Interviewer: The target is Cupin, or perhaps one domain of it, from a family known for its barrel-shaped fold. The binder is a nanobody, and both chains are numbered sequentially from their first residue.
Target sequence: MDFPFLEEKVGNRLFLREFRENVDSDELIWHQDREDRIVTVVEANGWKLQMDNELPVLLKEGSVYSIPAYVYHRVIKGFGRLLVQVEKKT
Starting nanobody: QVKLEESGGGSVQAGGSLRLSCAASGHIRRTNTIGWFRQVPGKEREGVARILLALRVTWYADSVRDRFTISQDNAKNTVYLQMNSLKLEDTAIYYCTLSRSWFIRDADDIDVWGQGTQVTVSS

Predicted complex (target, then binder):
């Protein structure tokens, strides 16, 4: 199964995830997850997070974002890669 | 340009310890991955350890896990490899490396190489 990102487990429930700069924006679809997630931004330039029924929010390096389980969301492509740490909580 | 300078290599008896240092200069980003590769004579270069500077997330090759520790100082421009319980098979040239990507499969994914420092483990 092809995902629009590379991912590696780097600890207990901790994952490092990279969306490559050449990712096709059409692959960045609306989706939901079965677990709550805490997302820490390592690198982002103009990438945004959009939660269901909300305006997009600019992802800032060093900032932390919470994504509740079963809430539709997507990332919107910026420049360069998007590198995040994802903690999966339930 | 980024420049990497290794130090701390040398000779040690099996079971001993060495600490390698990698001083990085130039335009270093917190999103870079700094690490170590090694080359045993007659073999391909292999990854040993790496650290993502921004999060201090680490990775180790299975052959060195629990014996080697990679770390960085508070200035984030120097990365260390503490090598404990050294074995004869750890004898190699050790290269400090820098990559824009955490996801490193082999030497081809490395953007910057240091000059290398010899580590020799004897019985």
């Amino acid at each position: 199964m092809d995902f629009p990102f590379l991912e590696e487990k780097v600890g207990n429930r901790l994952f490092l995830r990279e969306f490559r700069e050449n990712v096709d924006s059409d692959e960045l679809i609306w989706h939901q997850d079965r677990e709550d997630r805490i997302v820490t931004v390592v690198e982002a330039n103009g990438w945004k997070l959009q939660m269901d029924n909300e305006l997009p929010v600019l992802l800032k390096e060093g900032s932390v974002y919470s994504i509740p389980a079963y809430v539709y969301h997507r990332v919107i492509k910026g420049f360069g890669r998007l590198l995040v740490q994802v903690e999966k909580k339930t | 340009q980024v420049k990497l300078e290794e130090s701390g290599g040398g000779s040690v008896q099996a079971g001993g310890s060495l600490r390698l240092s990698c001083a990085a200069s130039g335009h270093i980003r917190r999103t870079n991955t700094i690490g170590w590769f090694r080359q045993v004579p007659g073999k391909e270069r292999e990854g040993v350890a790496r650290i993502l500077l921004a999060l201090r997330v680490t990775w180790y090759a299975d052959s060195v896990r629990d014996r080697f520790t990679i770390s960085q100082d508070n200035a984030k421009n120097t990365v260390y490899l503490q090598m404990n319980s050294l074995k004869l098979e750890d004898t190699a040239i050790y290269y400090c490396t820098l990559s824009r990507s955490w996801f490193i499969r082999d030497a081809d994914d490395i953007d910057v190489w240091g000059q290398g420092t010899q580590v020799t483990v004897s019985s």
Where does the nanobody sit?

Designer: On a patch that mixes grease and charge. The target's L6, V10, L16, V42 and L83 offer greasy surface, its E7, E8, E18, E21, E43 and E61 are acidic, and its R20 and R81 are basic. In the starting design, the nanobody's F103 packs on target L6, E7, E8 and E18, while W102 packs on E8 and L16 and hydrogen-bonds to E8. R50 forms a salt bridge with E8, L52 packs on L16, and V57 packs on V10. T31 packs on V42 and E43 and hydrogen-bonds to E43. Everything here, structures and outcomes alike, is a model's prediction, and none of it has been measured in a laboratory.

Interviewer: The starting design is the first reference. What does T31Y/S101N/F103N do?

Designer: This variant is a far poorer predicted binder, so the reference stays. In the reference, T31 serves V42 and E43, F103 covers L6 and its acidic neighbors, and S101 only grazes E18 and R81. With all three mutations, the model no longer settles on a trustworthy placement, so there are no new contacts to compare. Losing the aromatic ring at 103 probably hurts, since asparagine is small and polar, but the trio isn't separated.

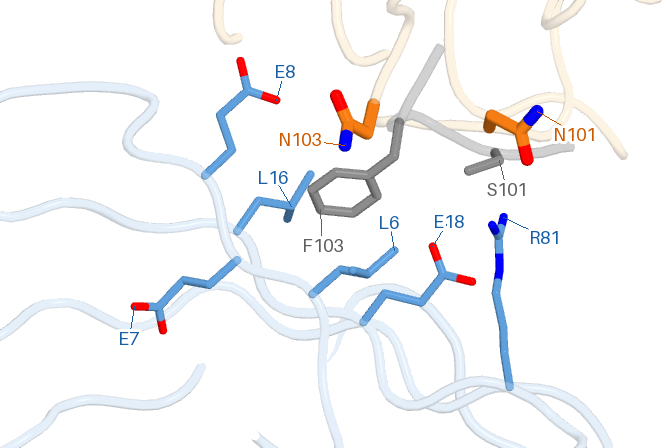
F103N and S101N in close-up, with old side chains gray, new ones orange and target residues L6, E7, E8, L16, E18 and R81 blue. Each close-up shows one of several predicted models, with close polar atoms joined by dashes; the text goes by what most predictions agree on, which may be fewer bonds.

Interviewer: And R50S/F103L, again on the starting design?

Designer: It is computed to be strongly unfavorable, and the reference is unchanged. R50 pairs its positive charge with target E8, which an uncharged serine can't do. L103 stays greasy but gives up the flat ring that covers L6, E7, E8 and E18. The predicted pose is unreliable, so the two losses can't be weighed against each other.

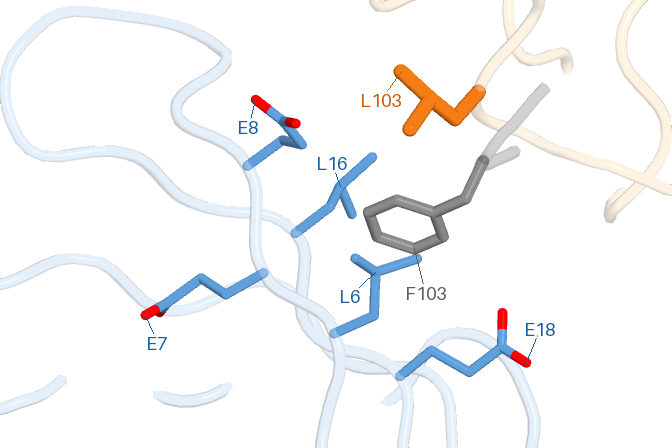
Close-up of F103L beside target residues L6, E7, E8, L16 and E18.

Interviewer: Next is S101Y/W102Y, which places two tyrosines side by side in CDR3.

Designer: That variant is a far better predicted binder and becomes the new reference. S101 hardly touches the target, whereas Y101 packs on E18, R20 and E21 and hydrogen-bonds to E21. Y102 keeps W102's hydrogen bond to E8 and its packing on E8 and L16, and its backbone adds a hydrogen bond to E18. F103 also gains backbone hydrogen bonds to E18 and R20, while T31 loses its packing on V42. The likely reason is that tyrosine brings both a ring and a polar group to a mixed surface, though the mutations are tested only as a pair.

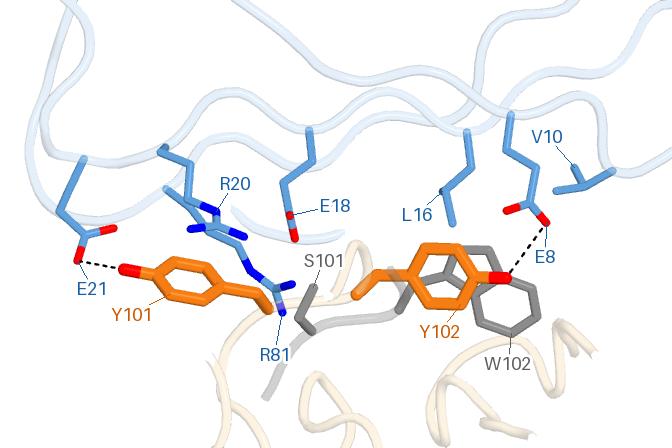
S101Y and W102Y in close-up, with target residues E8, V10, L16, E18, R20, E21 and R81.

Interviewer: With both tyrosines in place, what about N32R/R100Y?

Designer: A poorer predicted binder, by a plain margin, so neither mutation is kept. R32 gains a salt bridge with target E43, but it also lies close to R81, which carries the same charge. Y100 keeps the backbone hydrogen bond to R81 and loses R100's salt bridge with E21. One acidic partner is traded for another, and the crowding of positive charge around R81 may tip the balance.

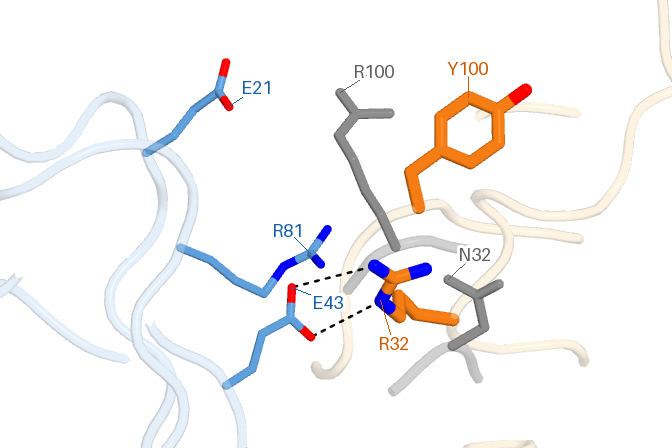
Close-up of R100Y and N32R near target residues E21, E43 and R81.

Interviewer: Suppose R100Y is paired with F103R instead, on the same reference.

Designer: The computed result is strongly unfavorable, and the reference holds. F103 now packs on L6, E7, E8, L16 and E18. An arginine there might find acidic partners, but it would put a charge where the ring covers L6 and L16, which is a plausible cost. The model offers no dependable pose to show what R103 or Y100 actually does.

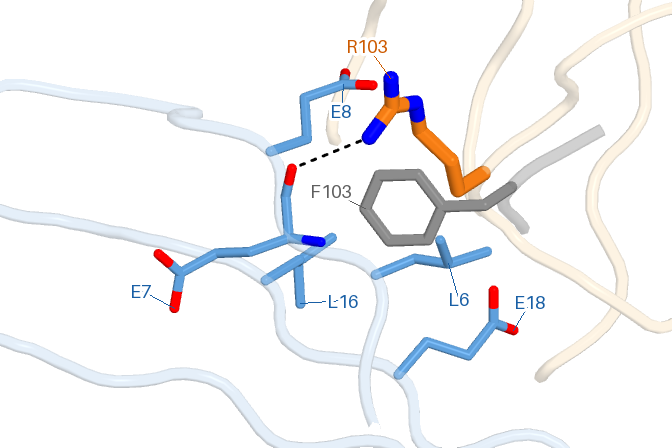
F103R in close-up, with target residues L6, E7, E8, L16 and E18.

Interviewer: Then T58H/F103W/R105K, which swaps one aromatic for another at 103.

Designer: This is a far poorer predicted binder, and the reference stays. Here the pose is clear enough to read. H58 still only brushes E8, and K105 keeps R105's packing on L6 and its uneasy closeness to R20. The visible change is at 103, where W103 packs on L6 and E7 but no longer on E8, L16 or E18, although its backbone hydrogen bonds survive. Tryptophan's larger ring system probably fits this spot less well.

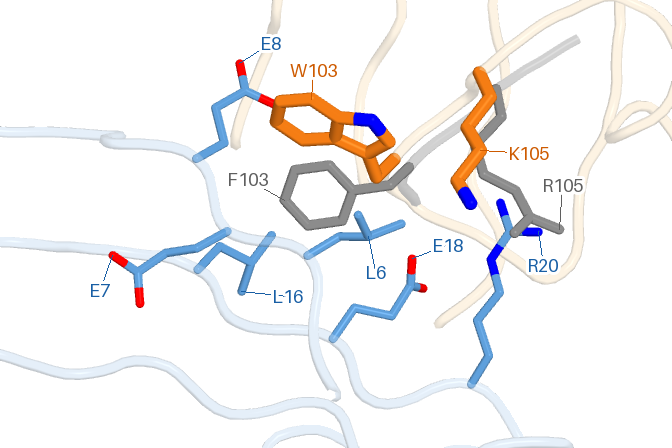
Close-up of F103W and R105K against target residues L6, E7, E8, L16, E18 and R20.

Interviewer: What happens with L55F/Y101W?

Designer: It is predicted to be strongly unfavorable, so L55 and Y101 remain. L55 makes only light contact with L16, V42 and Q85, while Y101 packs on E18, R20 and E21 and hydrogen-bonds to E21. Tryptophan is bulkier and lacks tyrosine's hydroxyl, which may matter at 101. Without a credible pose, the fault could equally lie with F55.

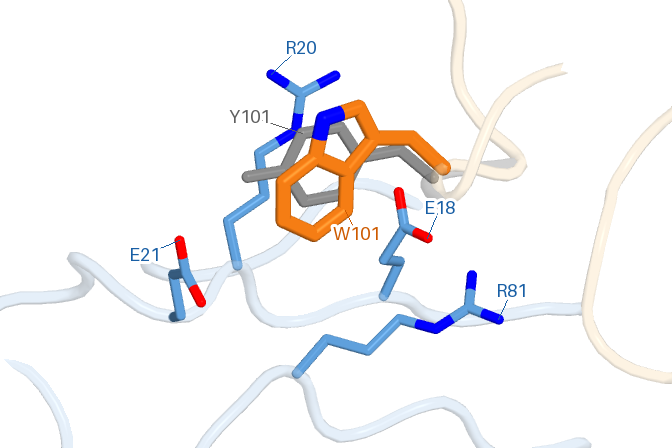
Y101W in close-up, with target residues E18, R20, E21 and R81.

Interviewer: And T31S/Y102L?

Designer: The variant is a far poorer predicted binder, and the reference is kept. S31 reproduces T31's contacts with E43 and R81. L102, however, loses the hydrogen bond to E8 and the packing on it, resting on L16 and L83 instead. L55 and V57 pick up contact with L16 as L52 gives it up. Leucine has no polar group to offer E8, so Y102L looks the likelier culprit, though the pair was never split.

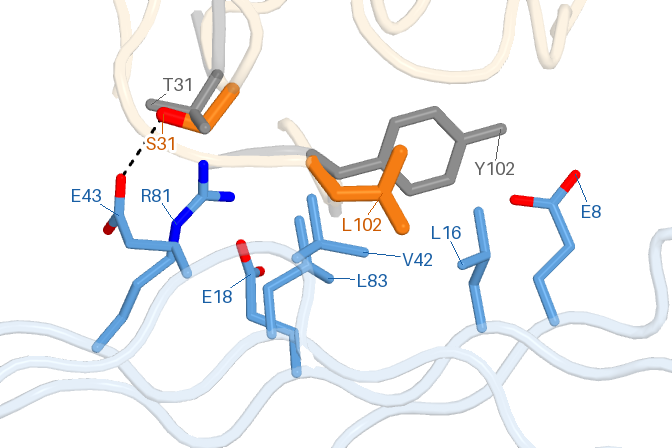
Close-up of Y102L and T31S near target residues E8, L16, E18, V42, E43, R81 and L83.

Interviewer: Now N32R/R100Y returns with a third mutation, R30S.

Designer: This time the trio is computed to be favorable, by a plain margin, and all three mutations enter the new reference. The same pair fell short on this same background, so R30S makes the difference in this context. Yet neither R30 nor S30 steadily touches the target, so the effect must be indirect, perhaps through one less positive charge near R32 and R81. R32 again pairs with E43, and R29 gains a salt bridge with E61. Y100 now packs on R81 and hydrogen-bonds to its backbone, while Y101 exchanges its E21 contacts for packing on R81.

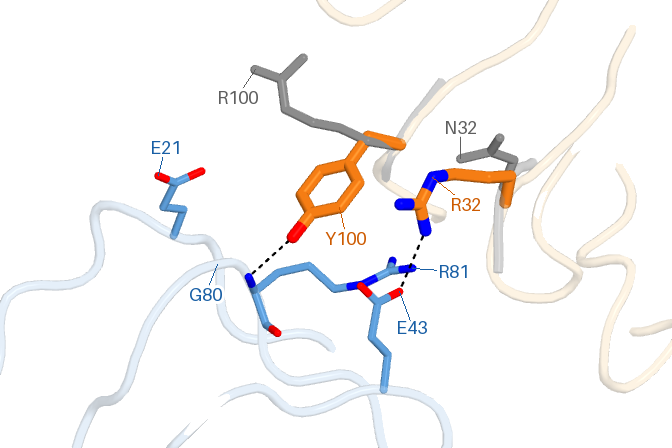
R100Y and N32R in close-up, with target residues E21, E43, G80 and R81.

Interviewer: What does R105Q/D106S/D108S bring to that reference?

Designer: A better predicted binder, again by a plain margin, and the three mutations are carried forward. R105 packs on target R20 despite their matching charges. Q105 removes that conflict, hydrogen-bonds to R20 and packs on L6 as well. Positions 106 and 108 have no steady target contact before or after, so the contacts speak only for Q105, and any share owed to the serines is unknown.

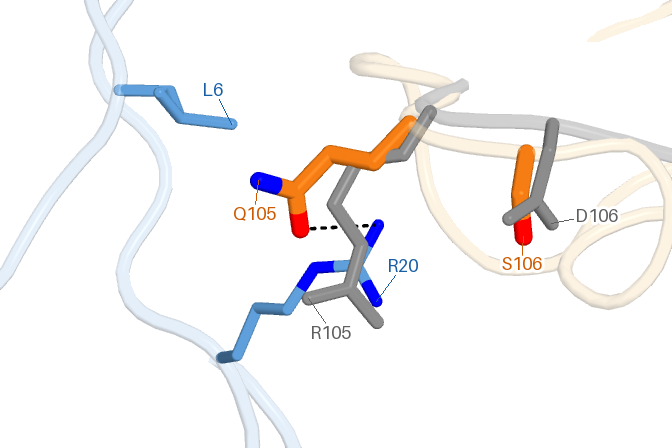
Close-up of R105Q and D106S beside target residues L6 and R20.

Interviewer: On this newest reference, how does Y101H/F103L fare?

Designer: It is computed to be strongly unfavorable, leaving the reference as it was. Y101 packs on E18, R20 and R81 and hydrogen-bonds to the backbone of E21, next to F103's broad packing. Both replacements are smaller than the rings they displace, which probably thins the packing. The modelled pose can't be trusted, so the shares stay unknown.

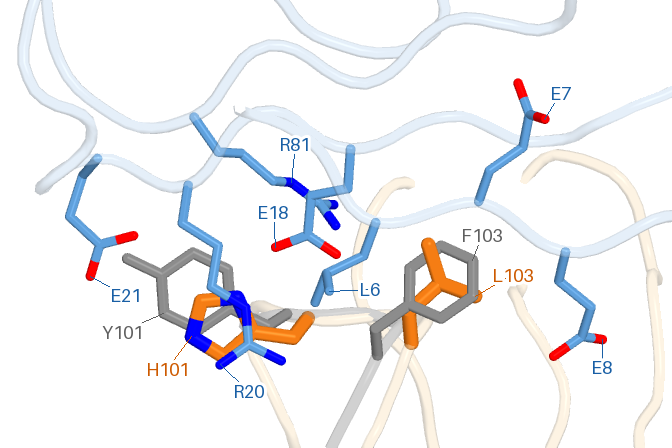
F103L and Y101H in close-up, with target residues L6, E7, E8, E18, R20, E21 and R81.

Interviewer: And L52Q/L55F/Y100R?

Designer: Far poorer as a predicted binder, so none of the three is adopted. L52 packs on L16 and L83, and a polar glutamine suits that greasy contact less. R100 also restores a positive charge near R81, where R32 already sits. Either could contribute, but the model finds no firm placement that would tell them apart.

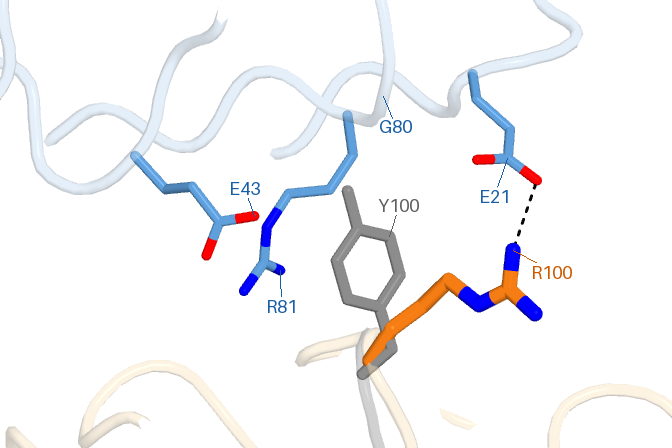
Close-up of Y100R with target residues E21, E43, G80 and R81.

Interviewer: Let's take L55Y/Y101H.

Designer: The prediction is strongly unfavorable, and L55 and Y101 stay. H101 has a smaller ring than tyrosine and no hydroxyl, so it may not replace the contacts with E18, R20, R81 and E21. Y55 puts more bulk where leucine touches only lightly. No reliable pose emerges, and the mutations remain entangled.

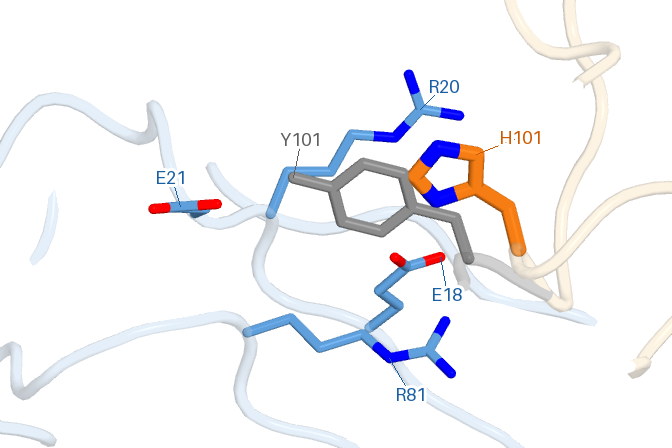
Y101H in close-up, with target residues E18, R20, E21 and R81.

Interviewer: R32D/Y101E adds two acidic residues.

Designer: The outcome is a far poorer predicted binder, and the reference doesn't move. R32 holds a salt bridge with E43, which D32 would turn into a meeting of like charges. E101 would likewise face E18. Repulsion is a reasonable inference for both, although the model doesn't commit to a pose that shows it.

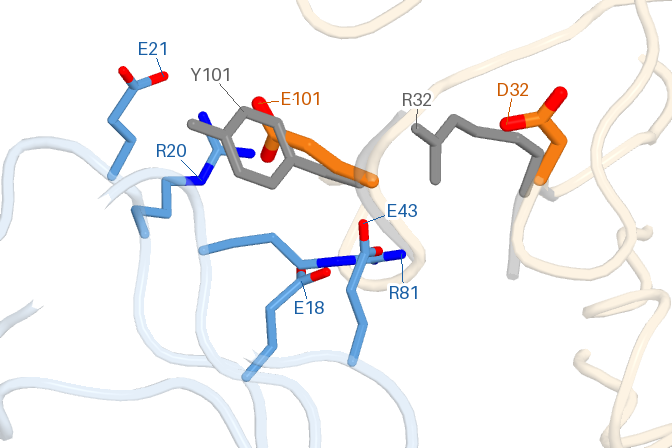
Close-up of Y101E and R32D, laid onto the earlier design's pose, with target residues E18, R20, E21, E43 and R81.

Interviewer: What about T31D/Y100Q/F103T?

Designer: It is computed to be strongly unfavorable, so T31, Y100 and F103 are retained. Three contact positions change at once: T31 at V42 and E43, Y100 at R81, and F103 across L6 to E18. Swapping two rings for smaller, non-aromatic side chains probably strips away packing. The pose is too uncertain to rank the three.

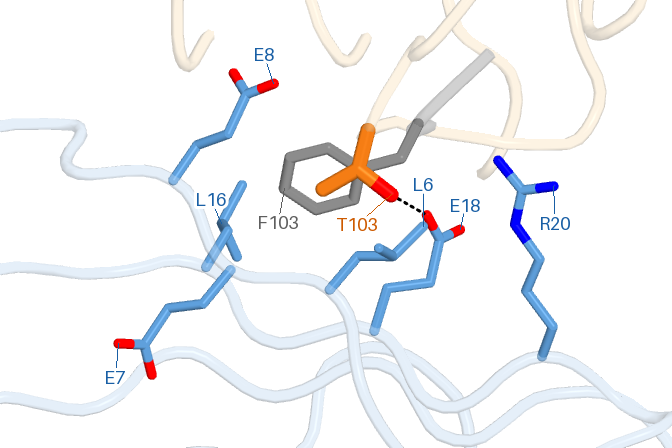
F103T in close-up, with target residues L6, E7, E8, L16, E18 and R20.

Interviewer: And T31P/Y101N/F103H?

Designer: This too is a far poorer predicted binder, and the reference survives. Proline has no side-chain hydroxyl to replace threonine's, and N101 and H103 are smaller and more polar than the residues they replace. Weaker packing is the simplest reading, but with the placement unresolved, no single mutation can be blamed.

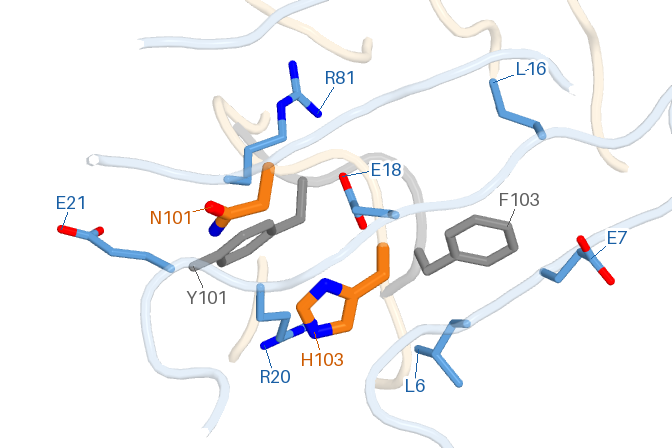
Close-up of F103H and Y101N, laid onto the earlier design's pose, with target residues L6, E7, L16, E18, R20, E21 and R81.

Interviewer: F103Y/Q105R/D109V keeps an aromatic at 103. Does that help?

Designer: The variant as a whole is computed to be strongly unfavorable, and the reference stands. Y103 itself looks respectable: it loses packing on L16 but hydrogen-bonds to the backbones of E8 and L16. The damage shows elsewhere. R105 drops Q105's contacts with L6 and R20, and V109, being uncharged, can't keep D109's salt bridge with R20. Leaving R20 without those partners is a likely cause, so F103Y on its own remains an open question.

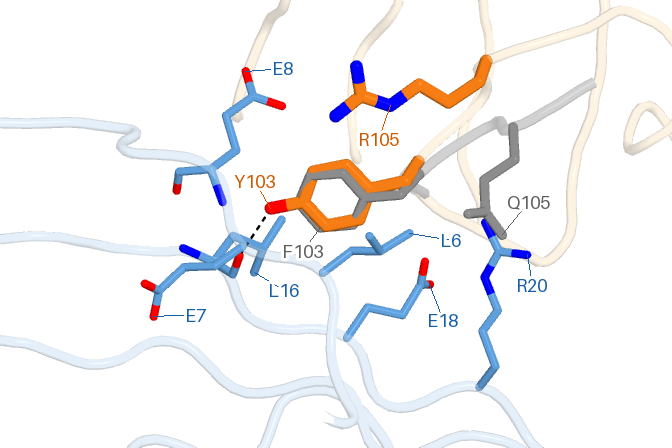
F103Y and Q105R in close-up, with target residues L6, E7, E8, L16, E18 and R20.

Interviewer: Next, R29S/Y101S/Q105E.

Designer: A far poorer predicted binder, with the reference unchanged. S29 loses R29's salt bridges with E43 and E61, and S101 replaces a broad set of contacts with one hydrogen bond to E18. E105 makes no steady contact at all, even though its charge is opposite to R20's. Lost charge pairing and lost packing probably both count, in unknown proportion.

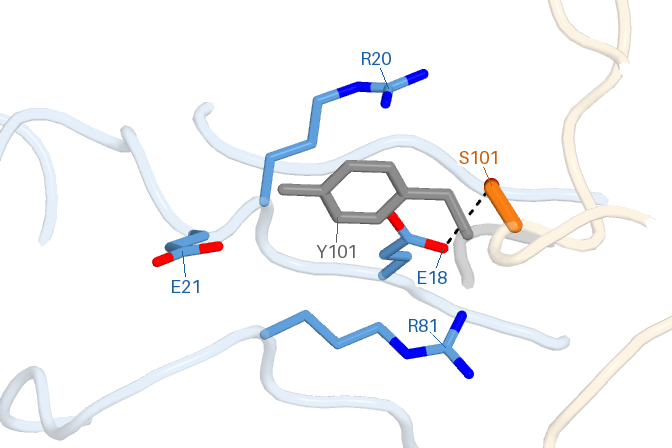
Close-up of Y101S with target residues E18, R20, E21 and R81.

Interviewer: And T31Y/A54N/L55S?

Designer: Strongly unfavorable, according to the computation, so the reference keeps all three original residues. T31 is the main contact here, touching V42, E43 and R81, while A54 and L55 make only light contact. Tyrosine is much larger than threonine and may crowd the spot. The model gives no settled pose, so that stays a guess.

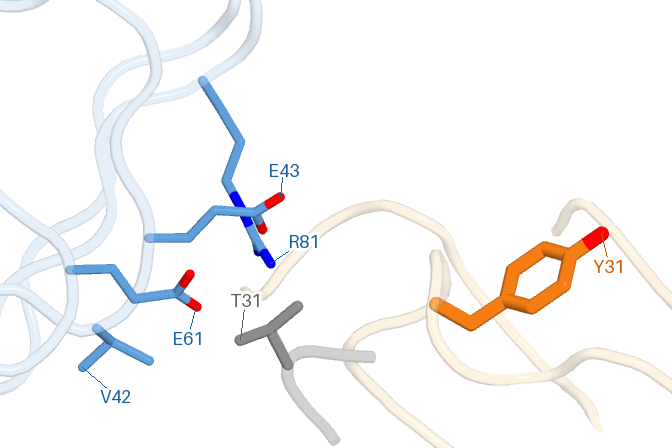
T31Y in close-up, laid onto the earlier design's pose, with target residues V42, E43, E61 and R81.

Interviewer: Which design does that leave on top?

Designer: The reference carrying R30S, N32R, R100Y, S101Y, W102Y, R105Q, D106S and D108S. It is a far better predicted binder than the starting design, and its modelled interface is confident.
Final nanobody: QVKLEESGGGSVQAGGSLRLSCAASGHIRSTRTIGWFRQVPGKEREGVARILLALRVTWYADSVRDRFTISQDNAKNTVYLQMNSLKLEDTAIYYCTLSYYYFIQSASDIDVWGQGTQVTVSS

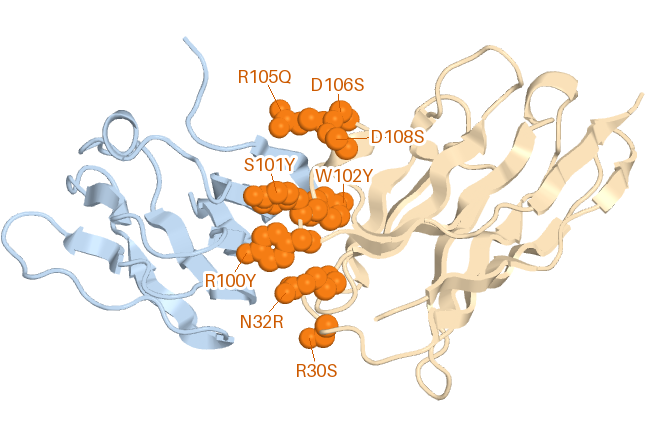
The whole final complex, with the target pale blue, the nanobody pale orange and the side chains that differ from the start shown as orange spheres.

Interviewer: So what does this target want from a binder?

Designer: The predictions favor an aromatic core in CDR3. F103 covers L6, L16 and the acidic residues around them, and every variant that replaces it scores poorly, though always alongside other mutations, and tyrosine there isn't fairly tested. Tyrosines at 101 and 102 suit the mixed surface around E8, L16, E18 and R20. Y100 suits R81, but its benefit appears only together with R32 and S30.

Around that core, charges need matching. R29, R32 and R50 face acidic residues, and D109 pairs with R20. At 105, neutral glutamine looks better than arginine, lysine or glutamate, again with other mutations present. L52 and V57 supply grease for L16, L83 and V10, although V57 is never varied. T31 and L55 are best left alone, since no replacement tried there comes out ahead.

What to avoid is acid facing E43 or E18, surplus positive charge around R81 and R20, and small or polar side chains where the aromatic rings pack. R30S adds a further lesson: a residue that never steadily touches the target can still decide whether its neighbors' mutations are predicted to pay off.